Substitutions in a helical minibinder facing a LacI family regulator

A tyrosine, set among the many phenylalanines of a helix near the N terminus, marked the binding site on the target, a LacI family transcriptional regulator from Bacteroidota. The binder was a 70-residue protein with two helices joined by a loop.

Target sequence: MNNISFFHLCRCFFFFFTIFEIVYFQNVLMSQITLKDIAKALNLSPSTVSRAMKNHPAISAETRVLVQEYAETHKYKPNTLAMQLRTNRNTTIGVIVPEIVHYFFSTVLAGIQQEAESEGYNLLFCHSNEDYAREVRSVETLLDARVCGILASQSKTTEKFDHFQEIIDNDVHLVFFDRICTGINTDKVVVDDYAGAYNAVEHMIHTGCQRIAFLGSTPSMPIANNRRMGYEDALRKNKLPVDKNLSRICDTVDLAREIVPELLRSDSLPDAFFCINDEVAAYCMQIVKSAGYGIPEDISVCGFTNSYITEVTDPTLTTVDQHGFEMGKVAARLLINRIEGKETKPGVVSRLIKTELVPKGSTREIVQ

Starting binder: NKAEEYVKEQDKIFKKIKKLKKELEEILKKDEDPENRKKALKLMMKLEKNMRKLWELHTEYQEYRRKERQ

A model of the two together, with the target as the first chain:
């Protein structure tokens, strides 16, 4: 078993901290009003607004004051980043992510940054915050900046895919990573969620667990469905029942607050929890311990990600490593090969990143 | 006013993030013994907390701005 040191995990996350300021302020700039917004509000042309902001002598003093006061009131700052990117548009890649301050996405972004930088590409990061409308605006912003390619992980609230199709319709290369839009046929990079879940559940079975609860997510996303299938197939292979009451939608701390105590009160107490992420798993551990159970002696707990949070729980949390840094590098490489015309295979390319079970203190040791 | 409050709070959180980042960088240069692991864990948690705070502040201010423009 490959055991990546704790400081290595910290350094991967720390690498993201070096670009955090850039990511944050790019998003602040993208959320401010534009010259087009000012022009529309004041019923002026964008060129008139631009000249007024620069104190162009052809613009009347009255119009200059009107535009400048409006811009100051609404905290407009010239979008020099977008202008700089337009002059370098052949070397700028857009990146859309649903979360930024999250260990997995931080490591993916670090991998993307390293690969893009090594190839001379600049990055423009967009944060959708799991919000469909912000994701649509992110695509619009990136297309307006004329980026040469886009890497995207889909927001979980996205139900329409027209904005992603627009990328393809504008002859801009698109690669999905992590959360794949199933309505768009294009290159993708995913982790092997099925095998990750299967191996995690089988580990708990082989260490003596028989009633394993699954704290999962809605099956509408391939990631969630693949993890559920891995859980169920590991149980079936080992001749354990697939109990519907033990398979719950519980992908937030708030849901865990309600569901975990309910499961602990049942007449058929689960002896393990397999959680869709480390955060739910850590909170599950707190509830289990507060109810008086020992971990792993009475109840085992396993998460998913291998974030640094697995080292702050008591005991440490067994988890599945998604290899986010490698995913980021592979996704960026795939996109860059498309941009540079180096991909010779016809059709879309799909890359699978293998997961790795990382046993720690929250599951029992293998019985020989 | 709201814009001034936002800028003040943003600057405060950013200064804290930059300080924590420097402290974490120094710890990560040391040997990974149990004491240094504990220090690194504490700094990582504080950094993540403050980065989330900063994004929440930005989100709240943008929602305020959106309502005001309507």
């Amino acid at each position: 078993m490959n055991n990546i040191s704790f400081f290595h995990l910290c350094r991967c996350f720390f690498f993201f901290f070096t670009i955090f300021e850039i990511v944050y302020f790019q998003n602040v700039l993208m959320s401010q009003i534009t010259l087009k917004d000012i022009a529309k509000a004041l019923n002026l042309s964008p060129s008139t607004v631009s000249r007024a902001m620069k104190n162009h002598p052809a613009i009347s003093a009255e119009t200059r004051v009107l535009v400048q006061e409006y811009a100051e009131t609404h905290k407009y700052k010239p979008n020099t980043l977008a202008m700089q990117l337009r002059t370098n548009r052949n070397t700028t890649i857009g990146v859309i992510v649903p979360e930024i301050v999250h260990y997995f996405f931080s490591t993916v972004l670090a991998g993307i940054q390293q690969e893009a930088e090594s190839e001379g590409y600049n990055l423009l990061f967009c944060h959708s915050n799991e919000d469909y409308a912000r994701e649509v605006r992110s695509v619009e912003t990136l297309l307006d900046a004329r980026v040469c390619g886009i890497l995207a992980s889909q927001s979980k609230t996205t139900e329409k895919f027209d904005h992603f199709q627009e990328i393809i319709d504008n002859d801009v290369h698109l690669v999905f990573f992590d959360r794949i839009c199933t309505g768009i046929n294009t290159d993708k990079v995913v982790v092997d969620d099925y095998a990750g879940a299967y191996n995690a559940v089988e580990h708990m079975i082989h260490t003596g667990c028989q009633r394993i609860a699954f704290l999962g997510s809605t099956p509408s996303m391939p990631i969630a469905n693949n993890r559920r299938m891995g859980y169920e197939d590991a149980l079936r292979k080992n001749k354990l029942p697939v109990d519907k009451n033990l398979s719950r939608i519980c992908d937030t701390v708030d849901l865990a607050r309600e569901i975990v105590p309910e499961l602990l009160r049942s007449d058929s107490l689960p002896d393990a929890f397999f959680c869709i992420n480390d955060e739910v798993a850590a909170y599950c551990m707190q509830i289990v311990k507060s109810a008086g159970y020992g971990i792993p002696e009475d109840i085992s707990v396993c998460g998913f990600t291998n974030s640094y949070i697995t080292e702050v729980t008591d005991p440490t949390l067994t988890t599945v490593d998604q290899h986010g840094f490698e995913m980021g590098k592979v996704a960026a490489r795939l996109l860059i090969n498309r941009i540079e015309g180096k991909e010779t295979k016809p059709g879309v390319v799909s890359r699978l990143i293998k997961t790795e079970l990382v046993p720690k203190g929250s599951t029992r040791e293998i019985v020989q | 006013n709201k814009a001034e409050e936002y800028v003040k709070e943003q600057d405060k959180i950013f200064k804290k993030i930059k300080k924590l980042k420097k402290e974490l960088e120094e710890i990560l240069k040391k040997d990974e013994d149990p004491e240094n692991r504990k220090k690194a864990l504490k700094l990582m948690m504080k950094l993540e907390k403050n980065m989330r705070k900063l994004w929440e502040l930005h989100t709240e201010y943008q929602e305020y701005r959106r309502k005001e423009r309507q």

All structures and outcomes here came from computed predictions of the interface, and no affinity was measured.

That tyrosine, target Y24, met both helices of the starting binder. Binder helix 1 lay along target F14, F17 and E21, while helix 2 ran from target F6, past F20, V101 and Y308, to S31 and I33. Each mutant was made from, and compared with, the best design so far, called the template.

The mutant I27V/M51Y/L54E was expected to hurt badly. In the template, binder M51 lay against target F16, F17, F20 and V101, binder L54 against target F20 and Y24, and binder I27 only grazed target F7. The mutant had no reliable pose, so its contacts could not be read. A rigid ring and a carboxylate may both have fitted poorly on this greasy surface.

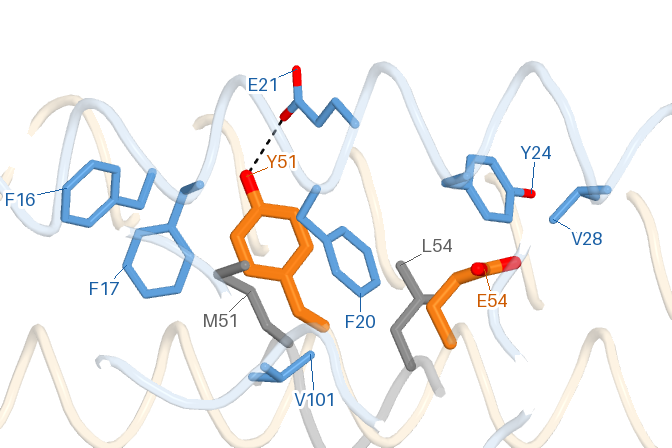
M51Y and L54E near target F16, F17, F20, Y24 and V101, with old side chains gray, new ones orange and target residues blue. Here and below, any dashes link polar atoms that lie close in one sampled model; the text counts only contacts that most of the models share.

E25A/N36R/R69Y was also expected to do serious harm. Binder E25 had rested on target F14, binder R69 on target I33, and binder N36 had brushed target F7. Again the model found no trustworthy placement, and these modest original contacts did not explain so large a loss.

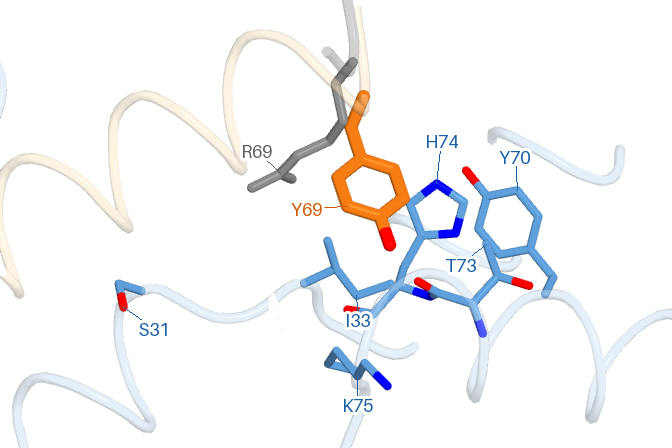
R69Y laid onto the earlier pose, near target S31, I33 and H74.

E4Y/H58L was expected to help, and became the template. Binder position 4 had no stable contact before or after. Binder L58 kept the histidine's contacts with target Y24 and V28 and added N27, while binder Q62 gained hydrogen bonds to target R134 and the N27 backbone. Leucine plausibly suited the tyrosine and valine better than a polar imidazole did, though it was not tested alone.

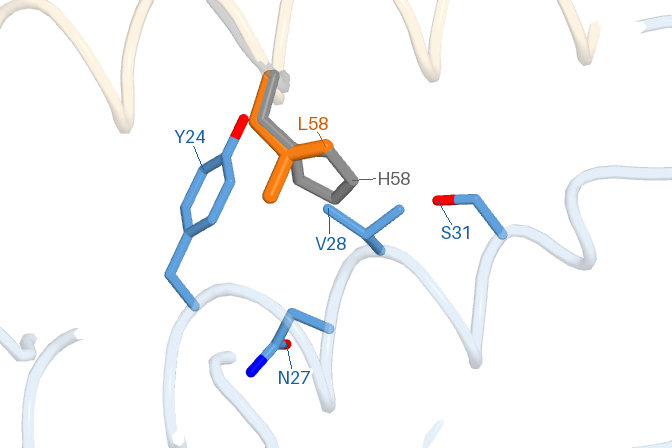
H58L beside target Y24, N27 and V28, with the old binder laid onto the new pose.

For D11A/L58A, the expectation was that it would hurt. Binder position 11 skimmed target T73 in either form. Alanine at binder position 58 hardly reached target Y24 and lost N27 and V28, and binder Y6 and Q10 also let go of that tyrosine. A methyl group was probably too small to fill the space.

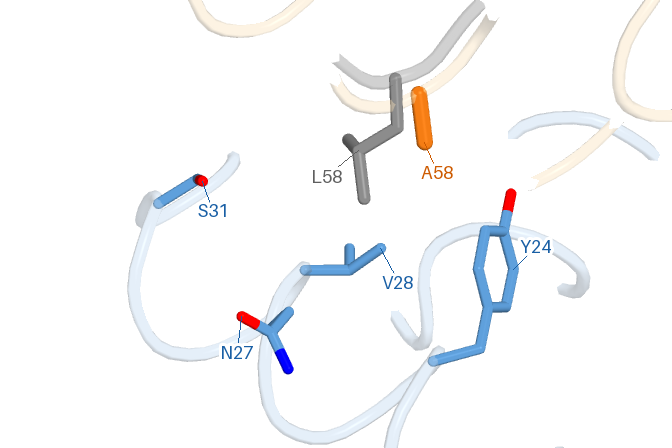
L58A beside target Y24, N27 and V28.

Y4E/W55E was expected to hurt as well. Binder position 4 still made no lasting contact. Binder W55 had spanned target F20, V23, Y24, N27, I100, V101 and H127. Glutamate retained only I100, V101 and H127, hydrogen bonding to H127 and the I100 backbone. Those bonds may not have repaid the cost of placing a charge among nonpolar groups, although the reversion at position 4 could have contributed.

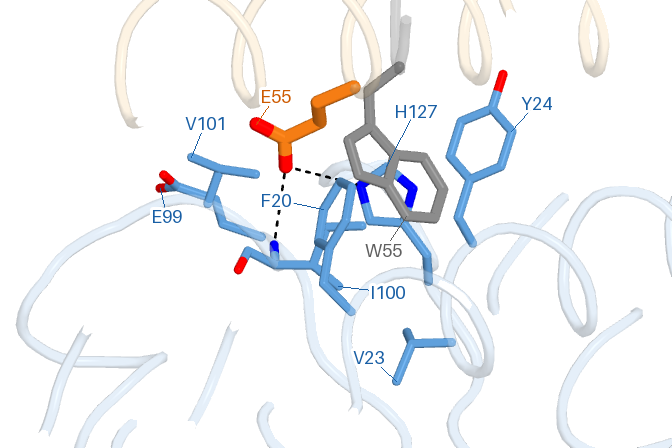
W55E among target F20, V23, Y24, I100, V101 and H127.

F14Y/L41F/K49A was expected to make little difference, and the template stayed. Binder Y14 gained a hydrogen bond to target E21 but gave up the phenylalanine's contacts with target F20 and Y24. Binder F41 added target F6 to the leucine's Y308 and V312, and binder position 49 stayed clear of the target. Gains and losses may have cancelled.

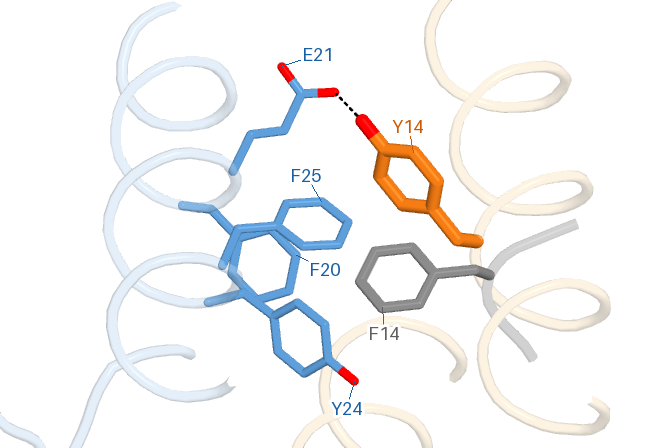
F14Y near target F20, E21, Y24 and F25.

Q10D/E48D/L54R was expected to hurt severely. Binder Q10 had hydrogen bonded to target Y24, binder E48 to target Y308, and binder L54 had covered target F20 and Y24. In a shifted pose, binder D10 met target Y308, binder D48 met target F15, and binder R54 bonded to target S106 and the V101 backbone. Arginine may have been unwelcome on the aromatic face, but the movement obscured each substitution's share.

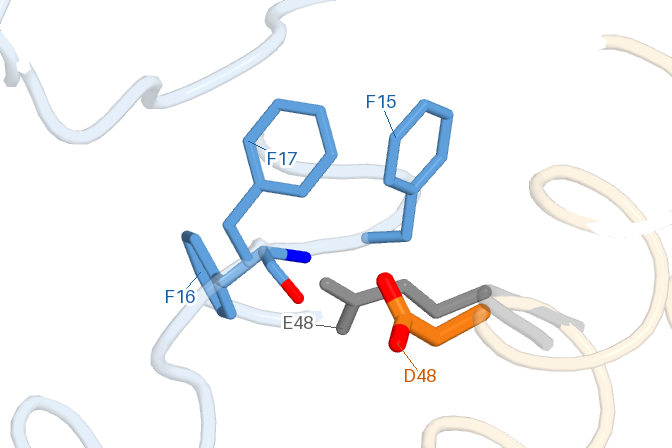
E48D near target F15, F16 and F17, with the old binder laid onto the new pose.

A large setback was likewise expected from E32H/A40V/M51E. The binder adopted a different pose. Its loop position 32 traded hydrogen bonds with target S5 and the F6 and F7 backbone for one with E311, and its position 40 moved from target F7 to V312. Binder E51 kept target V101 and bonded to S106, but left the phenylalanines that methionine had touched. Their rings presumably offered a carboxylate little in return for shedding its water.

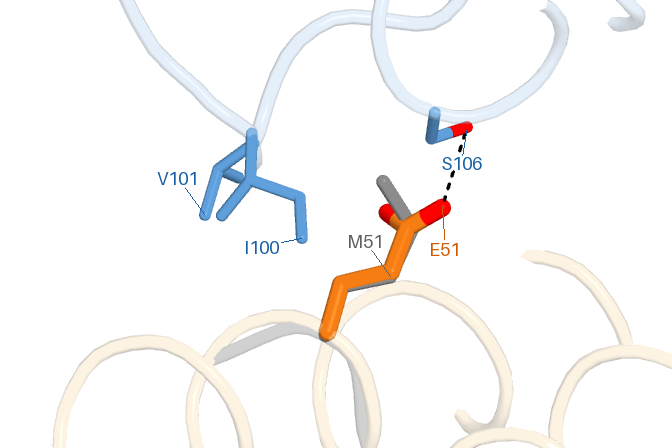
M51E near target I100, V101 and S106, with the old binder laid onto the new pose.

V7E/Q10M/I17L was expected to help, and all three substitutions were carried forward. Binder L17 settled on target F17, whereas isoleucine had only grazed target F20. Binder M10 lost the glutamine's hydrogen bond to target Y24, keeping a faint touch, and binder E7 lost the valine's marginal contact with target H74. Binder W55 gained a hydrogen bond to target H127. Better nonpolar packing may have outweighed the losses.

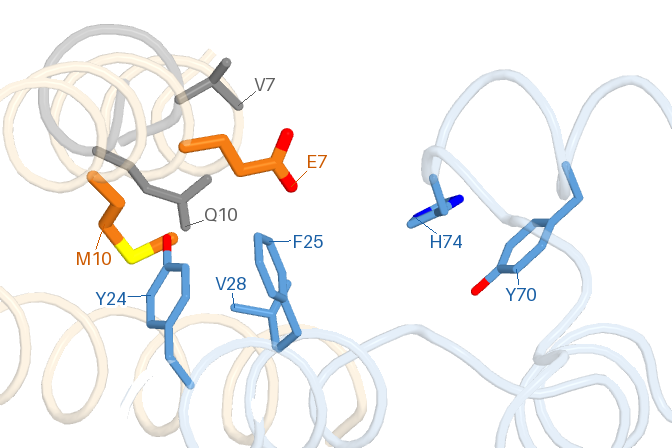
Q10M and V7E near target Y24, F25 and H74.

L28V/R66Y was expected to help greatly, making it the next template. Binder V28 kept the leucine's contacts with target F7 and C10, and exchanged target R11 for F14. Binder R66 had placed its positive charge close to target R137, and tyrosine lay against that arginine without the repulsion. An aromatic ring is a good partner for a guanidinium group, which offered a likely explanation, though the two substitutions were never separated.

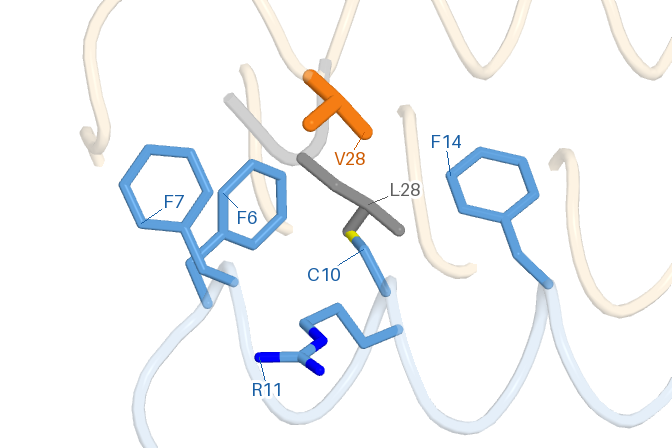
L28V beside target F7, C10, R11 and F14.

F14A/W55S was expected neither to help nor to hurt, and was not kept. Binder A14 lost the ring's contacts with target E21, Y24 and F25, and binder S55 retained only target I100 from the tryptophan's broad footprint. The contacts did not explain this tolerance. Neither ring appeared essential in this template, suggesting that the earlier trouble with W55E involved more than lost bulk.

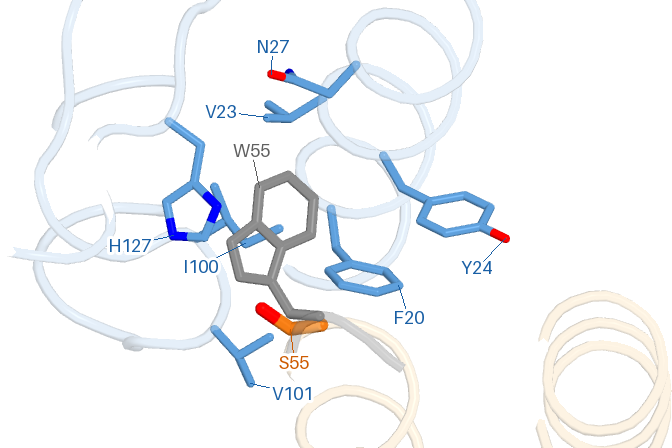
W55S among target F20, Y24, I100, V101 and H127.

F14M/R65K left the expectation about where it was, so the template remained. Binder M14 still covered target Y24 and F25, though not E21. Binder K65 lost the arginine's hydrogen bond to the target H74 backbone and only skimmed target S31 and I33. Both positions seemed forgiving.

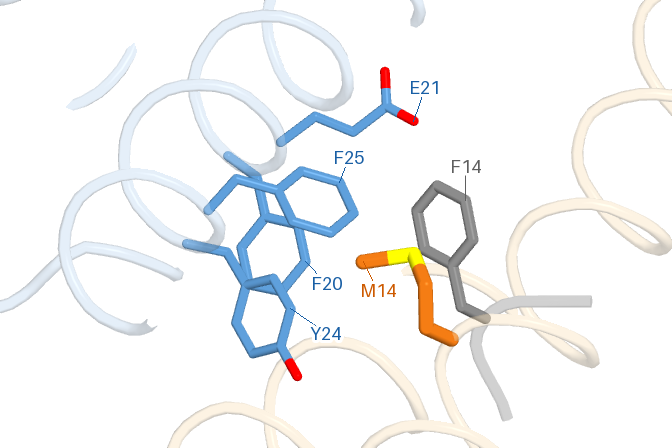
F14M near target E21, Y24 and F25.

No clear change was expected from E48T/E63D/E68D either, and it was set aside. Binder T48 lost the glutamate's packing on target F16 and Y308 but preserved the hydrogen bond to Y308. Binder D63 maintained the salt bridges to target R134 and R137, and binder position 68 stayed at the fringe of target H74. Shorter side chains apparently sufficed where the polar interactions survived.

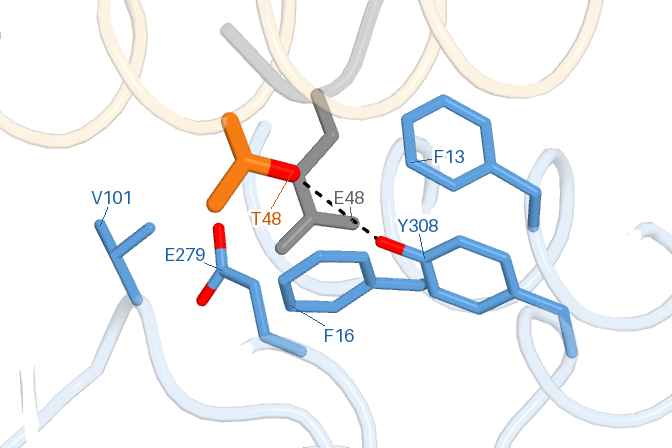
E48T near target F16, E279 and Y308.

E25K/L58Q was expected to hurt. Binder position 25 lay on target F14 with either charge. Binder Q58 hydrogen bonded to the target N27 backbone but abandoned Y24 and V28. Together with the histidine and alanine results, this suggested that position 58 needed a sizeable nonpolar side chain more than a hydrogen bond.

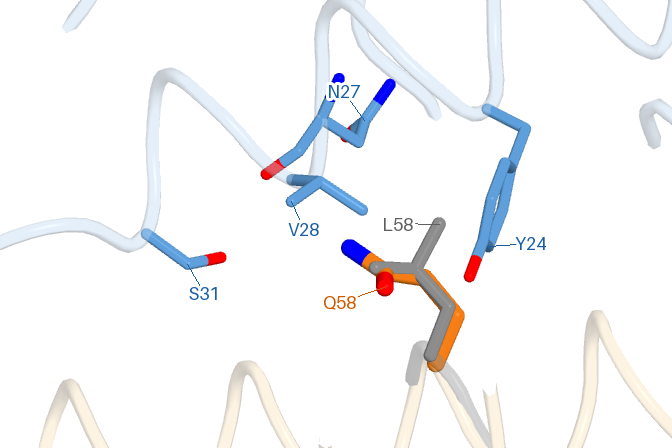
L58Q beside target Y24, N27 and V28.

With K21M/Q62W, the change was again expected to hurt. Binder M21 touched target F14 and F17, just as lysine had. Binder Q62 had hydrogen bonded to target N27, S31, H127 and R134, whereas tryptophan merely leaned on S31, R134 and R137. An amide both donates and accepts hydrogen bonds, and the bulky ring probably could not replace that network.

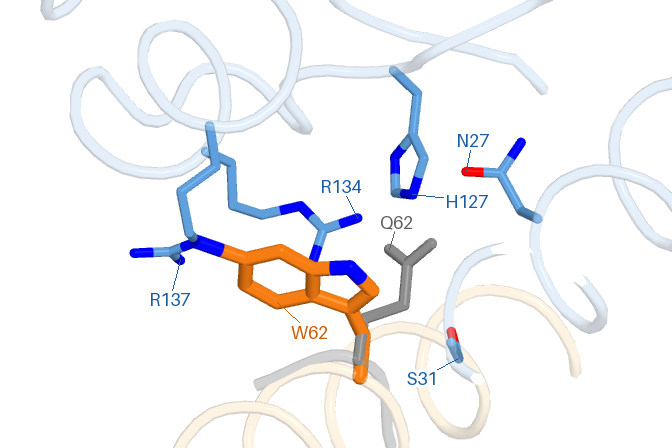
Q62W among target N27, S31, H127, R134 and R137.

F14Y/L47M/E63D was expected to help, and replaced the template. Binder Y14 exchanged contact with target Y24 for a hydrogen bond to E21. Binder M47 lay on target F13 and F17 as leucine had, and binder D63 kept the salt bridges to target R134 and R137. F14Y and E63D had each appeared in a neutral mutant, so a closer fit by flexible methionine was possible, but so was an effect of the combination.

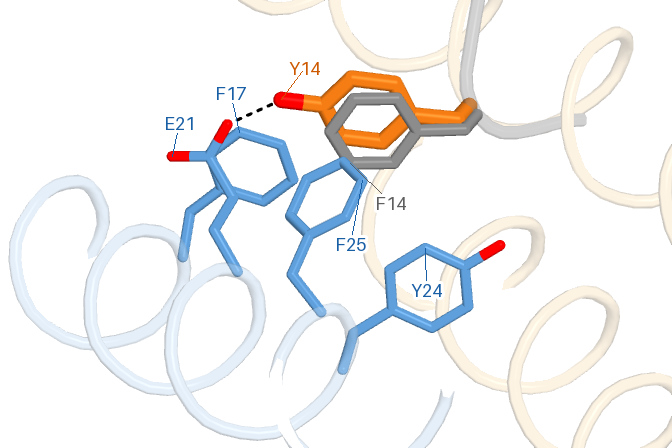
F14Y near target E21, Y24 and F25.

L54Y/Q62D was expected to hurt badly. Binder Y54 touched target F20 and Y24 as leucine had, but binder W55 lost target F20, perhaps through crowding. Binder D62 gave up the glutamine's hydrogen bonds to target N27, S31 and H127, and scarcely reached N27 and R137. Aspartate is shorter and cannot donate hydrogen bonds, so either substitution could have caused the damage.

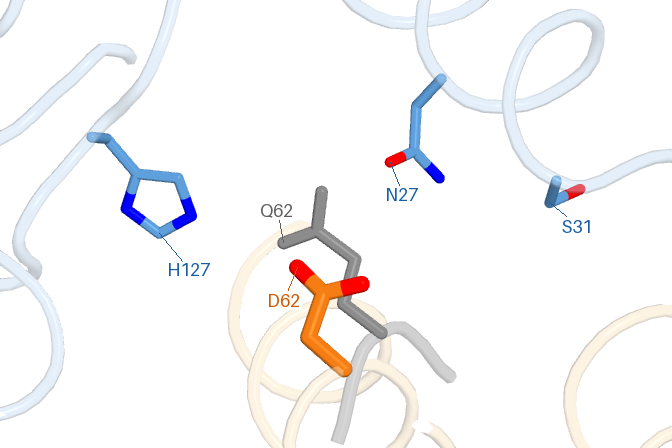
Q62D near target N27, S31 and H127.

The best design was therefore the template produced by F14Y/L47M/E63D. It carried E4Y/V7E/Q10M/F14Y/I17L/L28V/L47M/H58L/E63D/R66Y, had a confidently modelled interface, and was expected to be far better than the start.

Final binder: NKAYEYEKEMDKIYKKLKKLKKELEEIVKKDEDPENRKKALKLMMKMEKNMRKLWELLTEYQDYRYKERQ

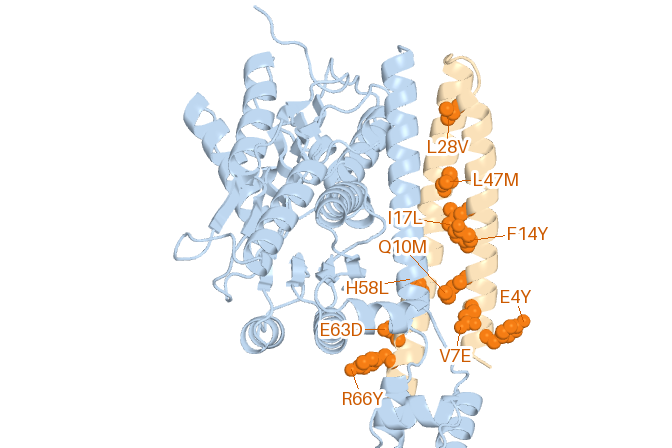
The whole final complex, with the target pale blue, the binder pale orange and the side chains that differ from the start as orange spheres.

Overall, the predictions favored a nonpolar stripe on binder helix 2 against the target's aromatic helix: methionine at 47 on target F13 and F17, methionine at 51 on target F16, F17, F20 and V101, leucine at 54 on target F20 and Y24, and leucine at 58 on target Y24 and V28. Binder L17 and V28 extended this packing from helix 1. At the polar end, they favored glutamine at binder 62 for target N27, S31 and H127, an acid at binder 63 for target R134 and R137, and tyrosine over arginine at binder 66. Binder positions 14, 55 and 65 tolerated smaller side chains, as did 48 when its bond to target Y308 survived.

The predictions disfavored mutants with a charge or tyrosine at binder 51 or 54, glutamate at 55, a tiny or polar residue at 58, or tryptophan or aspartate in place of the amide at 62. Because every mutant combined substitutions, these preferences remained inferences, firmest where several mutants agreed.